# Side-chain choices for a nanobody against an XRE family regulator

The starting design was a 114-residue nanobody, set against a partly helical surface of an XRE family transcriptional regulator from Pseudonocardiales. Numbering runs sequentially along each chain, not by an antibody scheme.

Target sequence: MSEDWAAVAKAINMRVNELGWRQRELAERSHVSQAIVRELQHHTVERRRSARTLEALSTTLGWHPQHLLAVLQNRTPPHPDEPTDDGHELWSRLDALEQRLAEITDRLEDVQTSLATVVEHVKPKR

Starting nanobody: QVQLVESGGGLVQVGGSLRLSCVVSGSYSKHSIVGWYRQAPGKRREMVADITGGGSTNYAGSVKGRFTISRDNAKKTSYLQMNNVKPEDTGVYYCRLVGLLDYWGQGTQVTVSS

Predicted complex (target, then binder):
């Protein structure tokens, strides 16, 4: 899975411009340091960033929490709304599971439960 | 289709209070940024307040301490509480919803009389 940090920088820069925000405002509202925000916006230092940093920036910019992670991985960003409609809720759950499967392949014990929950609303038996 | 409908505008006396509401019909995300902007006659539209999906608020310096923005995601509604209004607060107030797309309401008139 390739990481496209340039796409992340472009997404952040375009969105900040749409909102009319200065770089300091993004840092302040996301609680991510200005140094990290600058590095991500300009792609000037390739350092590992936590998923929580990308999540904080995504939500601050009005996107789904996993938006920038999807951009980083060259995936279609999750649909940010529509979890209130039945069809959209299922579609949103499938997106979330897809992201989890990419993250949890090494931790397989819970994957089957998540899939069962989406398909059949699995009820624990005691 | 998304539509934004403002309400609660009208005439208010200097020093008084007014509460604006903006109801969103159609697609709405709790992650969207909700904002209120205003435009006085002969002037450019300016930001008054906005609130992110995470609850972070920002205010124009001219309204800070007097106006409060809030949102109720279950009702797809945002509110602008305007306290201690001044003549310079007169104008058309627009709500804005910024998610995947950028949506604006039709506007509601607020007139501050002395």
């Amino acid at each position: 899975m390739s990481e496209d940090w340039a796409a992340v920088a472009k997404a952040i820069n375009m969105r900040v411009n749409e909102l009319g925000w200065r770089q300091r405002e993004l840092a302040e509202r996301s609680h991510v340091s200005q140094a990290i925000v600058r590095e991500l916006q300009h792609h000037t230092v390739e350092r590992r960033r936590s998923a929580r940093t990308l999540e904080a920036l995504s939500t601050t910019l009005g996107w789904h929490p996993q938006h920038l992670l999807a951009v980083l991985q060259n995936r279609t960003p999750p649909h940010p709304d529509e979890p209130t409609d039945d069809g959209h809720e299922l579609w949103s759950r499938l997106d979330a599971l897809e992201q989890r499967l990419a993250e949890i392949t090494d931790r397989l014990e819970d994957v089957q439960t998540s899939l069962a929950t989406v398909v059949e609303h699995v009820k624990p038996k005691r | 289709q998304v539509q934004l409908v403002e309400s609660g505008g009208g005439l208010v006396q200097v020093g008084g209070s007014l509460r604006l509401s903006c109801v969103v019909s159609g697609s709405y995300s709790k992650h969207s940024i909700v904002g209120w902007y205003r435009q006085a006659p002969g002037k450019r539209r300016e930001m008054v307040a906005d609130i992110t999906g995470g609850g972070s608020t920002n205010y124009a310096g001219s309204v800070k301490g007097r106006f409060t923005i809030s949102r109720d995601n279950a009702k797809k509604t945002s509110y602008l509480q305007m306290n201690n209004v001044k003549p310079e607060d007169t104008g058309v107030y627009y709500c804005r919803l910024v998610g995947l797309l950028d949506y604006w309401g039709q506007g509601t008139q607020v007139t501050v009389s002395s």

All structures and outcomes here came from computer prediction, and none was measured in a laboratory.

In CDR1, I33 rested on target L19, W21, L61 and G62, H31 lay against target P65, and S27 and S29 reached the target loop at P80 and D81. In CDR2, D50, S56 and N58 faced the target's charged E25 and R29. In CDR3, R96 and G99 hydrogen-bonded to target E18 and R15, while V98 and L100 touched target L19 and P80, respectively.

Each design added one mutation to the current lead, meaning the best design so far, and was compared with it. Only predicted improvements were carried forward.

## Around target W21 and R29

The complex with the binder bearing S56T was predicted to be looser than the starting one. In CDR2, S56 had hydrogen-bonded to target R29 through both backbone and side chain. Threonine keeps the hydroxyl, but its extra methyl may have crowded that arrangement; the variant could not be placed reliably enough to tell.

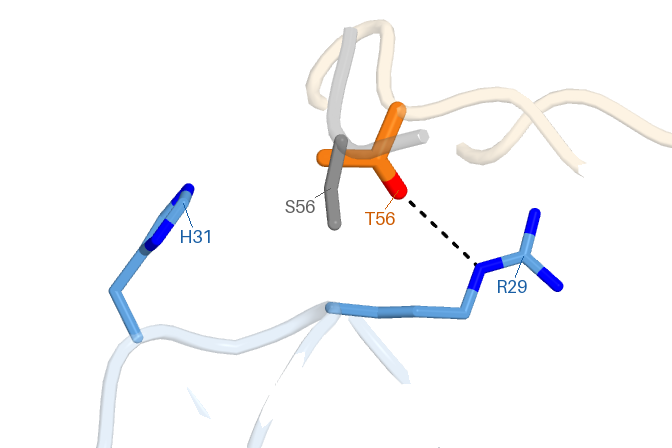
S56T near target R29 and H31, with the old side chain gray, the new one orange and target residues blue. Throughout, dashed lines are the polar contacts of just the one model drawn; some don't hold up in repeat predictions, and the text doesn't count them.

The predicted grip of the I33V variant loosened sharply, and no trustworthy pose emerged. I33 had covered the largely hydrophobic patch of target L19, W21, L61 and G62. Valine is one carbon shorter, which suggests that filling this patch took the full reach of isoleucine.

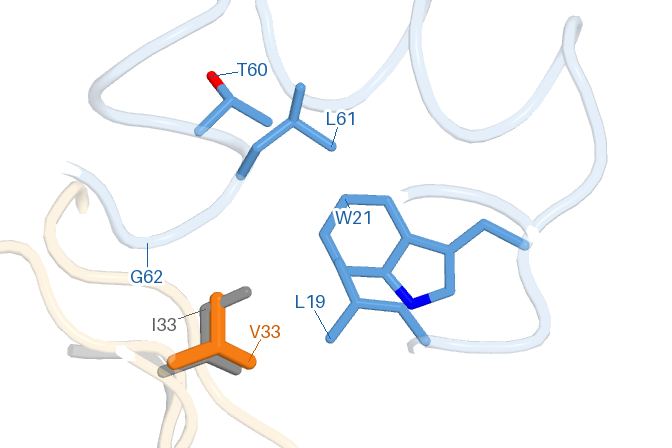
I33V with target L19, W21, T60, L61 and G62.

When T52L was introduced into CDR2, predicted binding improved. Threonine had only grazed target W21, R29 and T60, whereas leucine settled against them. Its longer, nonpolar side chain probably suited the tryptophan ring and the aliphatic stretch of the arginine, outweighing the loss of binder S56's side-chain hydrogen bond to target R29. This design became the current lead.

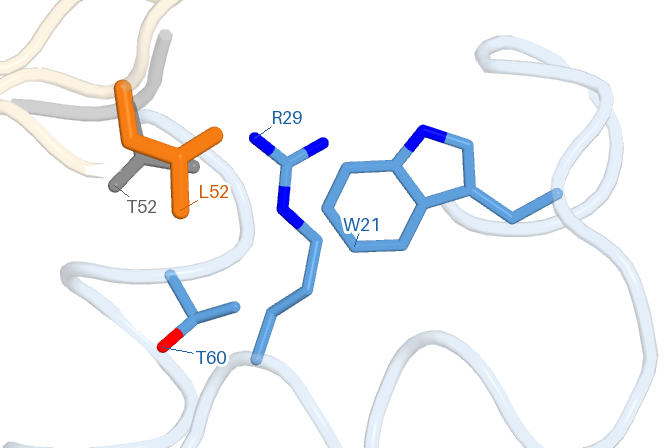
T52L with target W21, R29 and T60.

## The target's P80 loop and acidic residues

With S29K in CDR1, the modelled complex was much looser than the current lead's. Serine had sat against target P80, and the lysine variant found no convincing placement. A positive charge might seem welcome near target D81 and E82, but the long side chain may simply have fitted poorly.

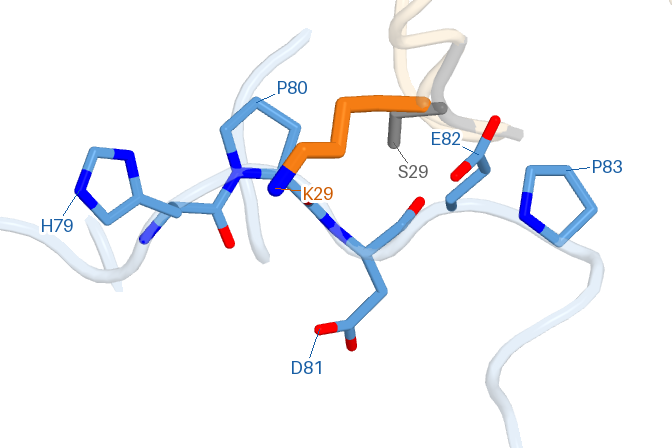
S29K, overlaid on the earlier design's pose, with target H79, P80, D81, E82 and P83.

The L100I variant was expected to hold the target less firmly. In CDR3, leucine had lain against target H79 and P80, while isoleucine kept only P80. Branching nearer the backbone probably matched this loop less well, and a new contact between binder N58 and target R29 did not compensate.

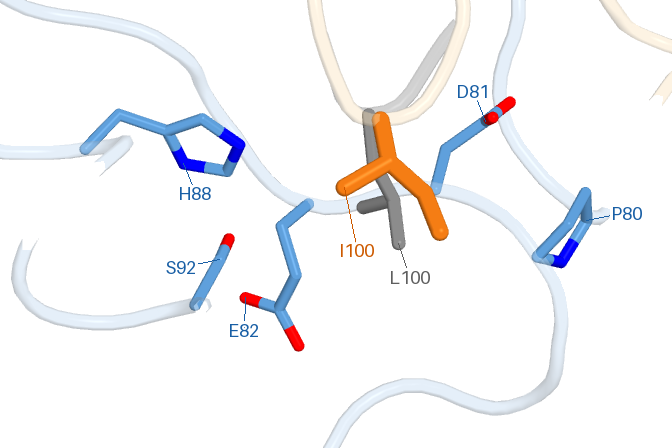
L100I, with the old binder overlaid on the new pose, and target P80, D81, E82, H88 and S92.

Introducing D102R into CDR3 greatly weakened predicted binding. Aspartate had pressed against target E18 despite their shared negative charge, so arginine looked like a natural partner. Yet the variant had no dependable pose. Its bulk may have been a problem, but the contacts did not explain the result.

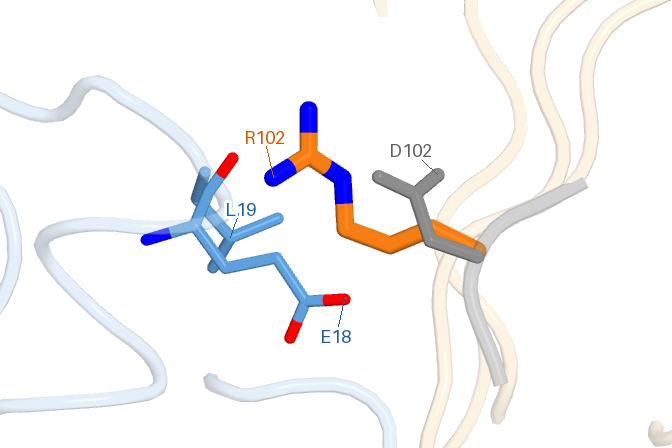
D102R, overlaid on the earlier design's pose, with target E18 and L19.

The binder bearing S27D likely formed a looser complex. In the current lead, S27 no longer made any steady contact with the target. Aspartate gained a hydrogen bond to target H79 but brought its charge close to target D81. Elsewhere, binder N58 came against target R29, while binder S56 lost its backbone hydrogen bond to that arginine. Repulsion and the lost bond plausibly outweighed the gains.

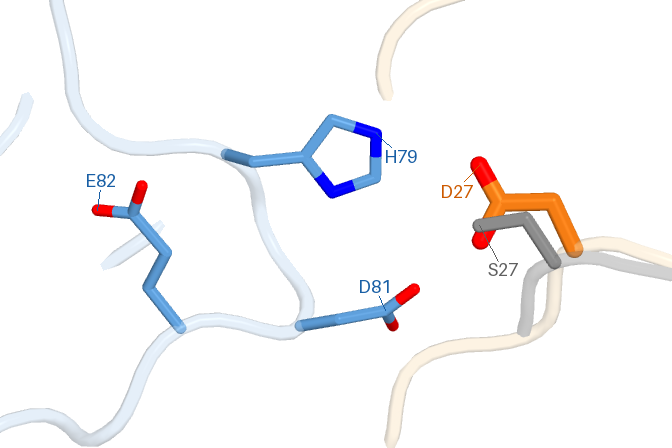
S27D with target H79, D81 and E82.

The computed grip of the N58D variant loosened markedly. In CDR2, asparagine had hydrogen-bonded to target E25. Aspartate has nearly the same shape but cannot ordinarily donate such a bond, and it set one negative charge beside another. That probably explained the drop, even though binder D50 no longer lay close to the same glutamate.

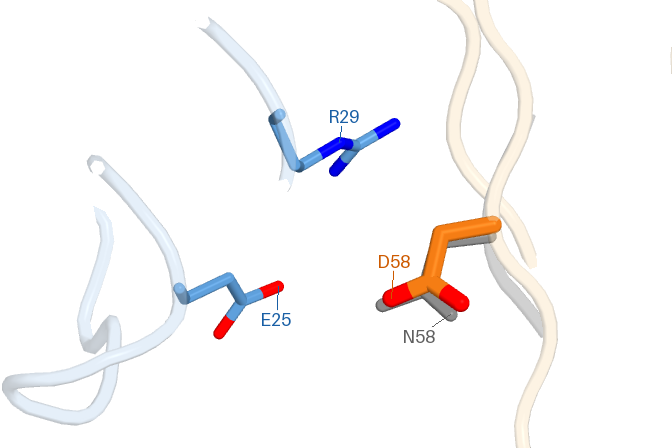
N58D with target E25 and R29.

## From the W63 loop to the target helices

When H31Y was introduced into CDR1, binding was predicted to improve. The binder's histidine had rested on target W63, H64 and P65. Tyrosine kept those contacts and added a hydrogen bond to target T84, so a larger ring with a polar tip appeared to suit the site. This design, carrying L52 and Y31, became the current lead.

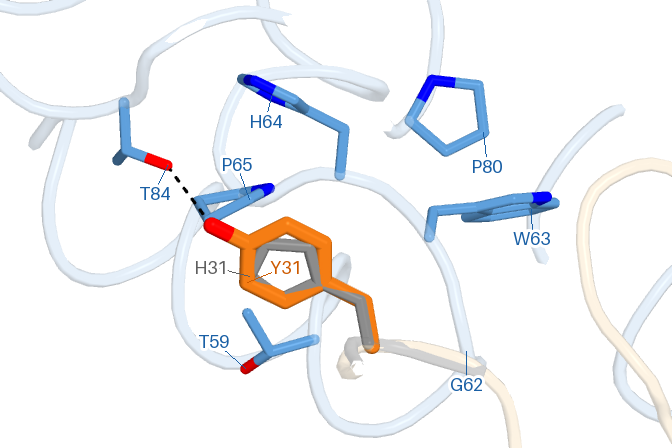
H31Y with target T59, G62, W63, H64, P65, P80 and T84.

The complex with V98P was predicted to be far looser, and its arrangement remained uncertain. Valine had leaned on target L19. Proline restricts the backbone and removes its amide hydrogen, so it may have distorted CDR3 right beside binder G99, whose backbone bonded to target R15.

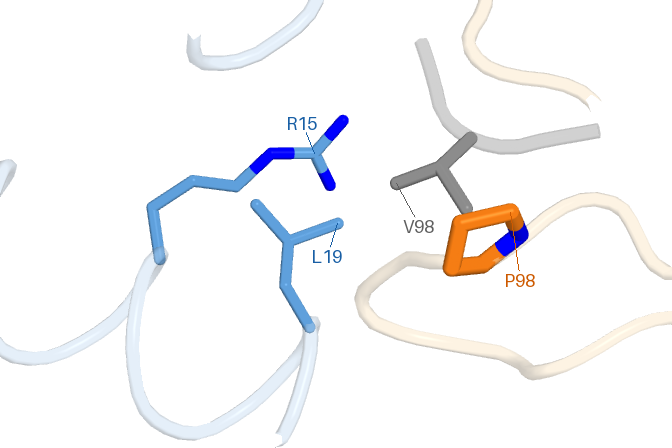
V98P with target R15 and L19.

The modelled grip of the N58K variant neither tightened nor loosened. Lysine replaced asparagine's hydrogen bond to target E25 with a salt bridge and lay along the glutamate. Exposed salt bridges often gain little once the cost of shedding water is paid, which may explain the tie. The current lead kept N58.

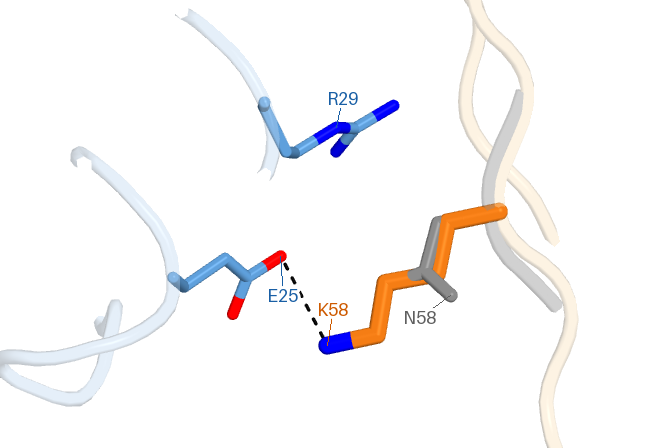
N58K with target E25 and R29.

Adding S29D strengthened predicted binding. Aspartate sat against target P80 just as serine had, and binder V98 gained a contact with target R15. The local contacts did not explain the improvement. Since lysine had fared badly here, a short side chain may have mattered, but simple attraction to the acidic target loop fitted neither result. D29 joined L52 and Y31 in the current lead.

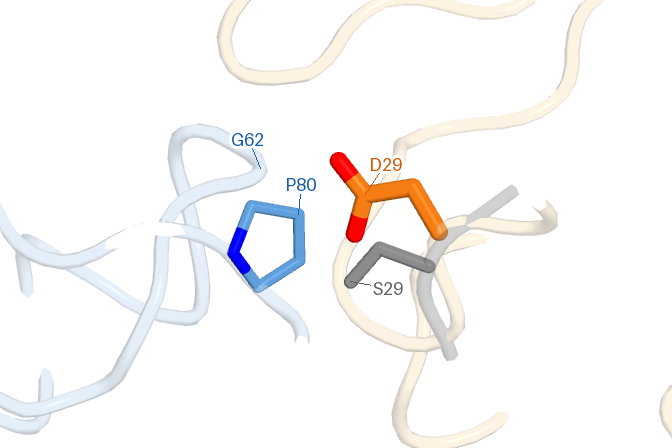
S29D with target G62 and P80.

With L100Y, the complex was expected to be looser. Tyrosine gave up leucine's contacts with target H79 and P80 and only brushed target R15, which binder V98 no longer rested on. Together with the isoleucine result, this suggested that the site favored leucine's particular shape over mere bulk or hydrophobicity.

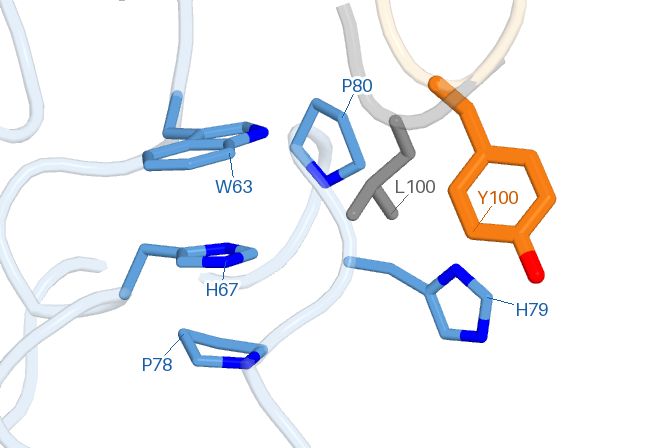
L100Y with target W63, H67, P78, H79 and P80.

## The CDR loops and their footing

The G54D variant's predicted hold on the target slackened greatly, and it could not be positioned with confidence. Glycine had made no lasting contact, so no lost interaction accounted for this. It can adopt backbone angles that other residues resist, and CDR2 may have needed that freedom to turn.

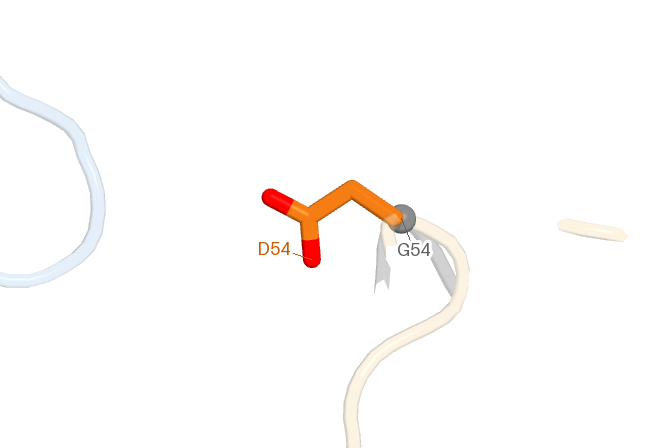
G54D, overlaid on the earlier design's pose, with no target residue near enough to draw.

When L52N was introduced, modelled binding weakened. Leucine's packing on target W21, R29 and T60 gave way to faint contact with target T59 and T60. Binder S56 and N58 lost their hydrogen bonds to target R29 and E25, and binder D50 no longer sat near E25. The polar amide seemed unable to hold CDR2 in place as leucine had.

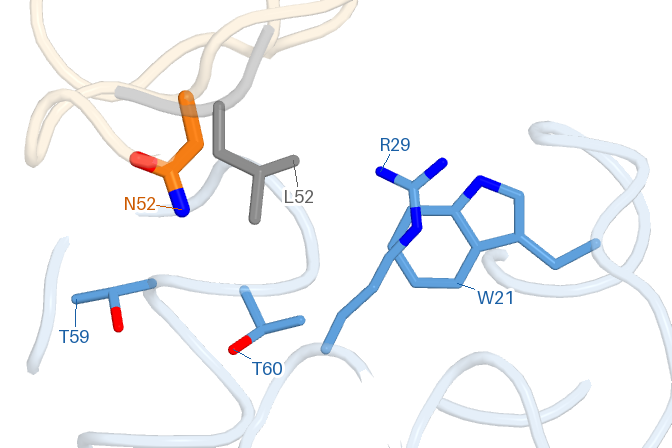
L52N with target W21, R29, T59 and T60.

The binder bearing Y31I was predicted to form a much looser complex, with no reliable pose. In the current lead, tyrosine lay against target W63, H64, P65 and P80, although its hydrogen bond to T84 was no longer seen. Flat rings pack well against prolines and other rings, and branched isoleucine probably could not supply that surface.

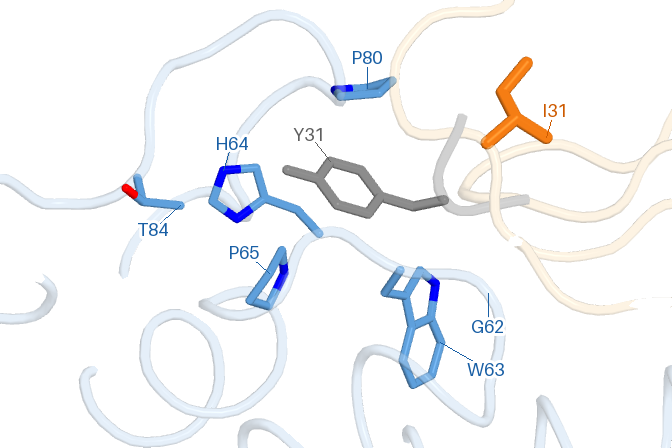
Y31I, overlaid on the earlier design's pose, with target G62, W63, H64, P65, P80 and T84.

The computed grip of L52T, a return to the starting residue, loosened sharply. Threonine lost target W21 and only skimmed R29 and T60, again pointing to a need for nonpolar reach. The contacts did not explain why it fared worse than asparagine.

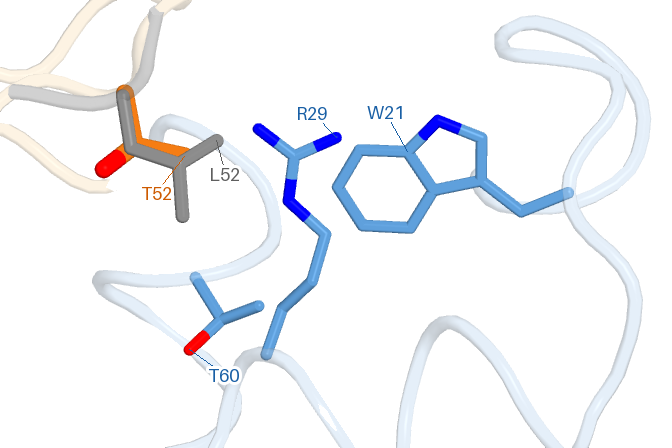
L52T with target W21, R29 and T60.

Introducing Y31L severely weakened predicted binding and left the pose unresolved. Leucine branches differently from isoleucine but did no better at replacing tyrosine against target W63, H64, P65 and P80. Since histidine had also sat on this loop, an aromatic ring was the likely requirement.

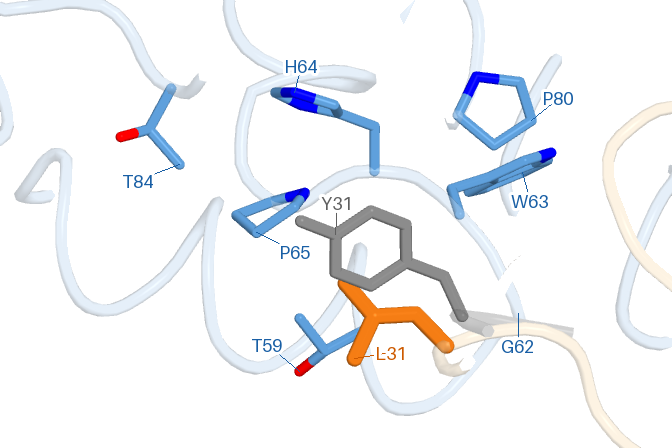
Y31L, overlaid on the earlier design's pose, with target T59, G62, W63, H64, P65, P80 and T84.

With R96H, the complex was likely far looser, and no credible placement was found. Arginine had reached from CDR3 to hydrogen-bond with the backbone of target E18. Histidine is shorter and usually neutral, so it probably could not make the same connection.

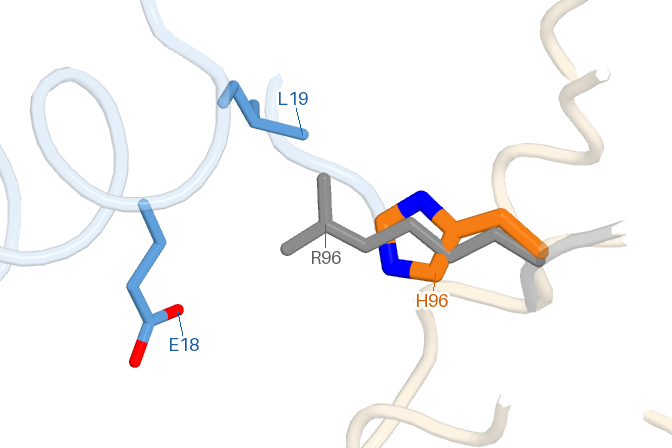
R96H, overlaid on the earlier design's pose, with target E18 and L19.

## What this surface favored

The best design carried S29D, H31Y and T52L. It was predicted to bind far better than the start, although its modelled interface was only moderately certain.

Final nanobody: QVQLVESGGGLVQVGGSLRLSCVVSGSYDKYSIVGWYRQAPGKRREMVADILGGGSTNYAGSVKGRFTISRDNAKKTSYLQMNNVKPEDTGVYYCRLVGLLDYWGQGTQVTVSS

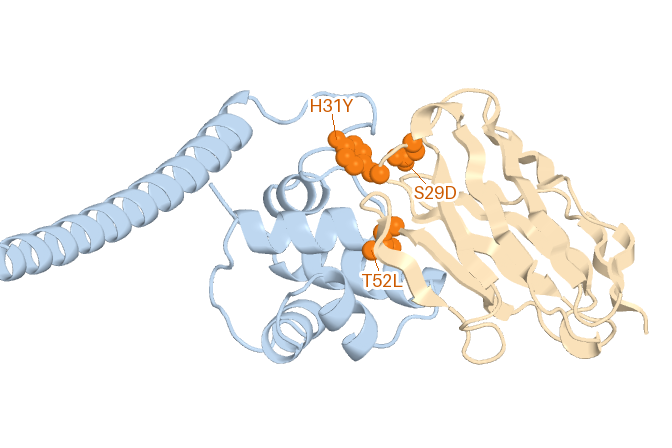
The whole final complex, with the target pale blue, the binder pale orange and the side chains changed from the start as orange spheres.

The predictions favored well-fitted packing. Binder position 31 needed a ring, best tyrosine, against the target's W63 to P65 loop and P80. Isoleucine at binder position 33 and valine at 98 covered target L19, while leucines at 52 and 100 met the surfaces around target W21 and P80. Aspartate was preferred at binder position 29, for unclear reasons.

Around that packing, the favored design kept binder R96 and G99 bonded to target E18 and R15, and binder D50 and S56 paired with target R29. Binder position 58 accepted a hydrogen-bond donor, asparagine or lysine, opposite target E25.

The predictions argued against shortening binder I33, L52 or R96, reshaping S56 or L100, and replacing the ring at 31 with an aliphatic group. They also disfavored aspartate at binder positions 27 and 58, backbone restriction at 54 and 98, and long positive side chains at 29 and 102, even with acidic target residues nearby.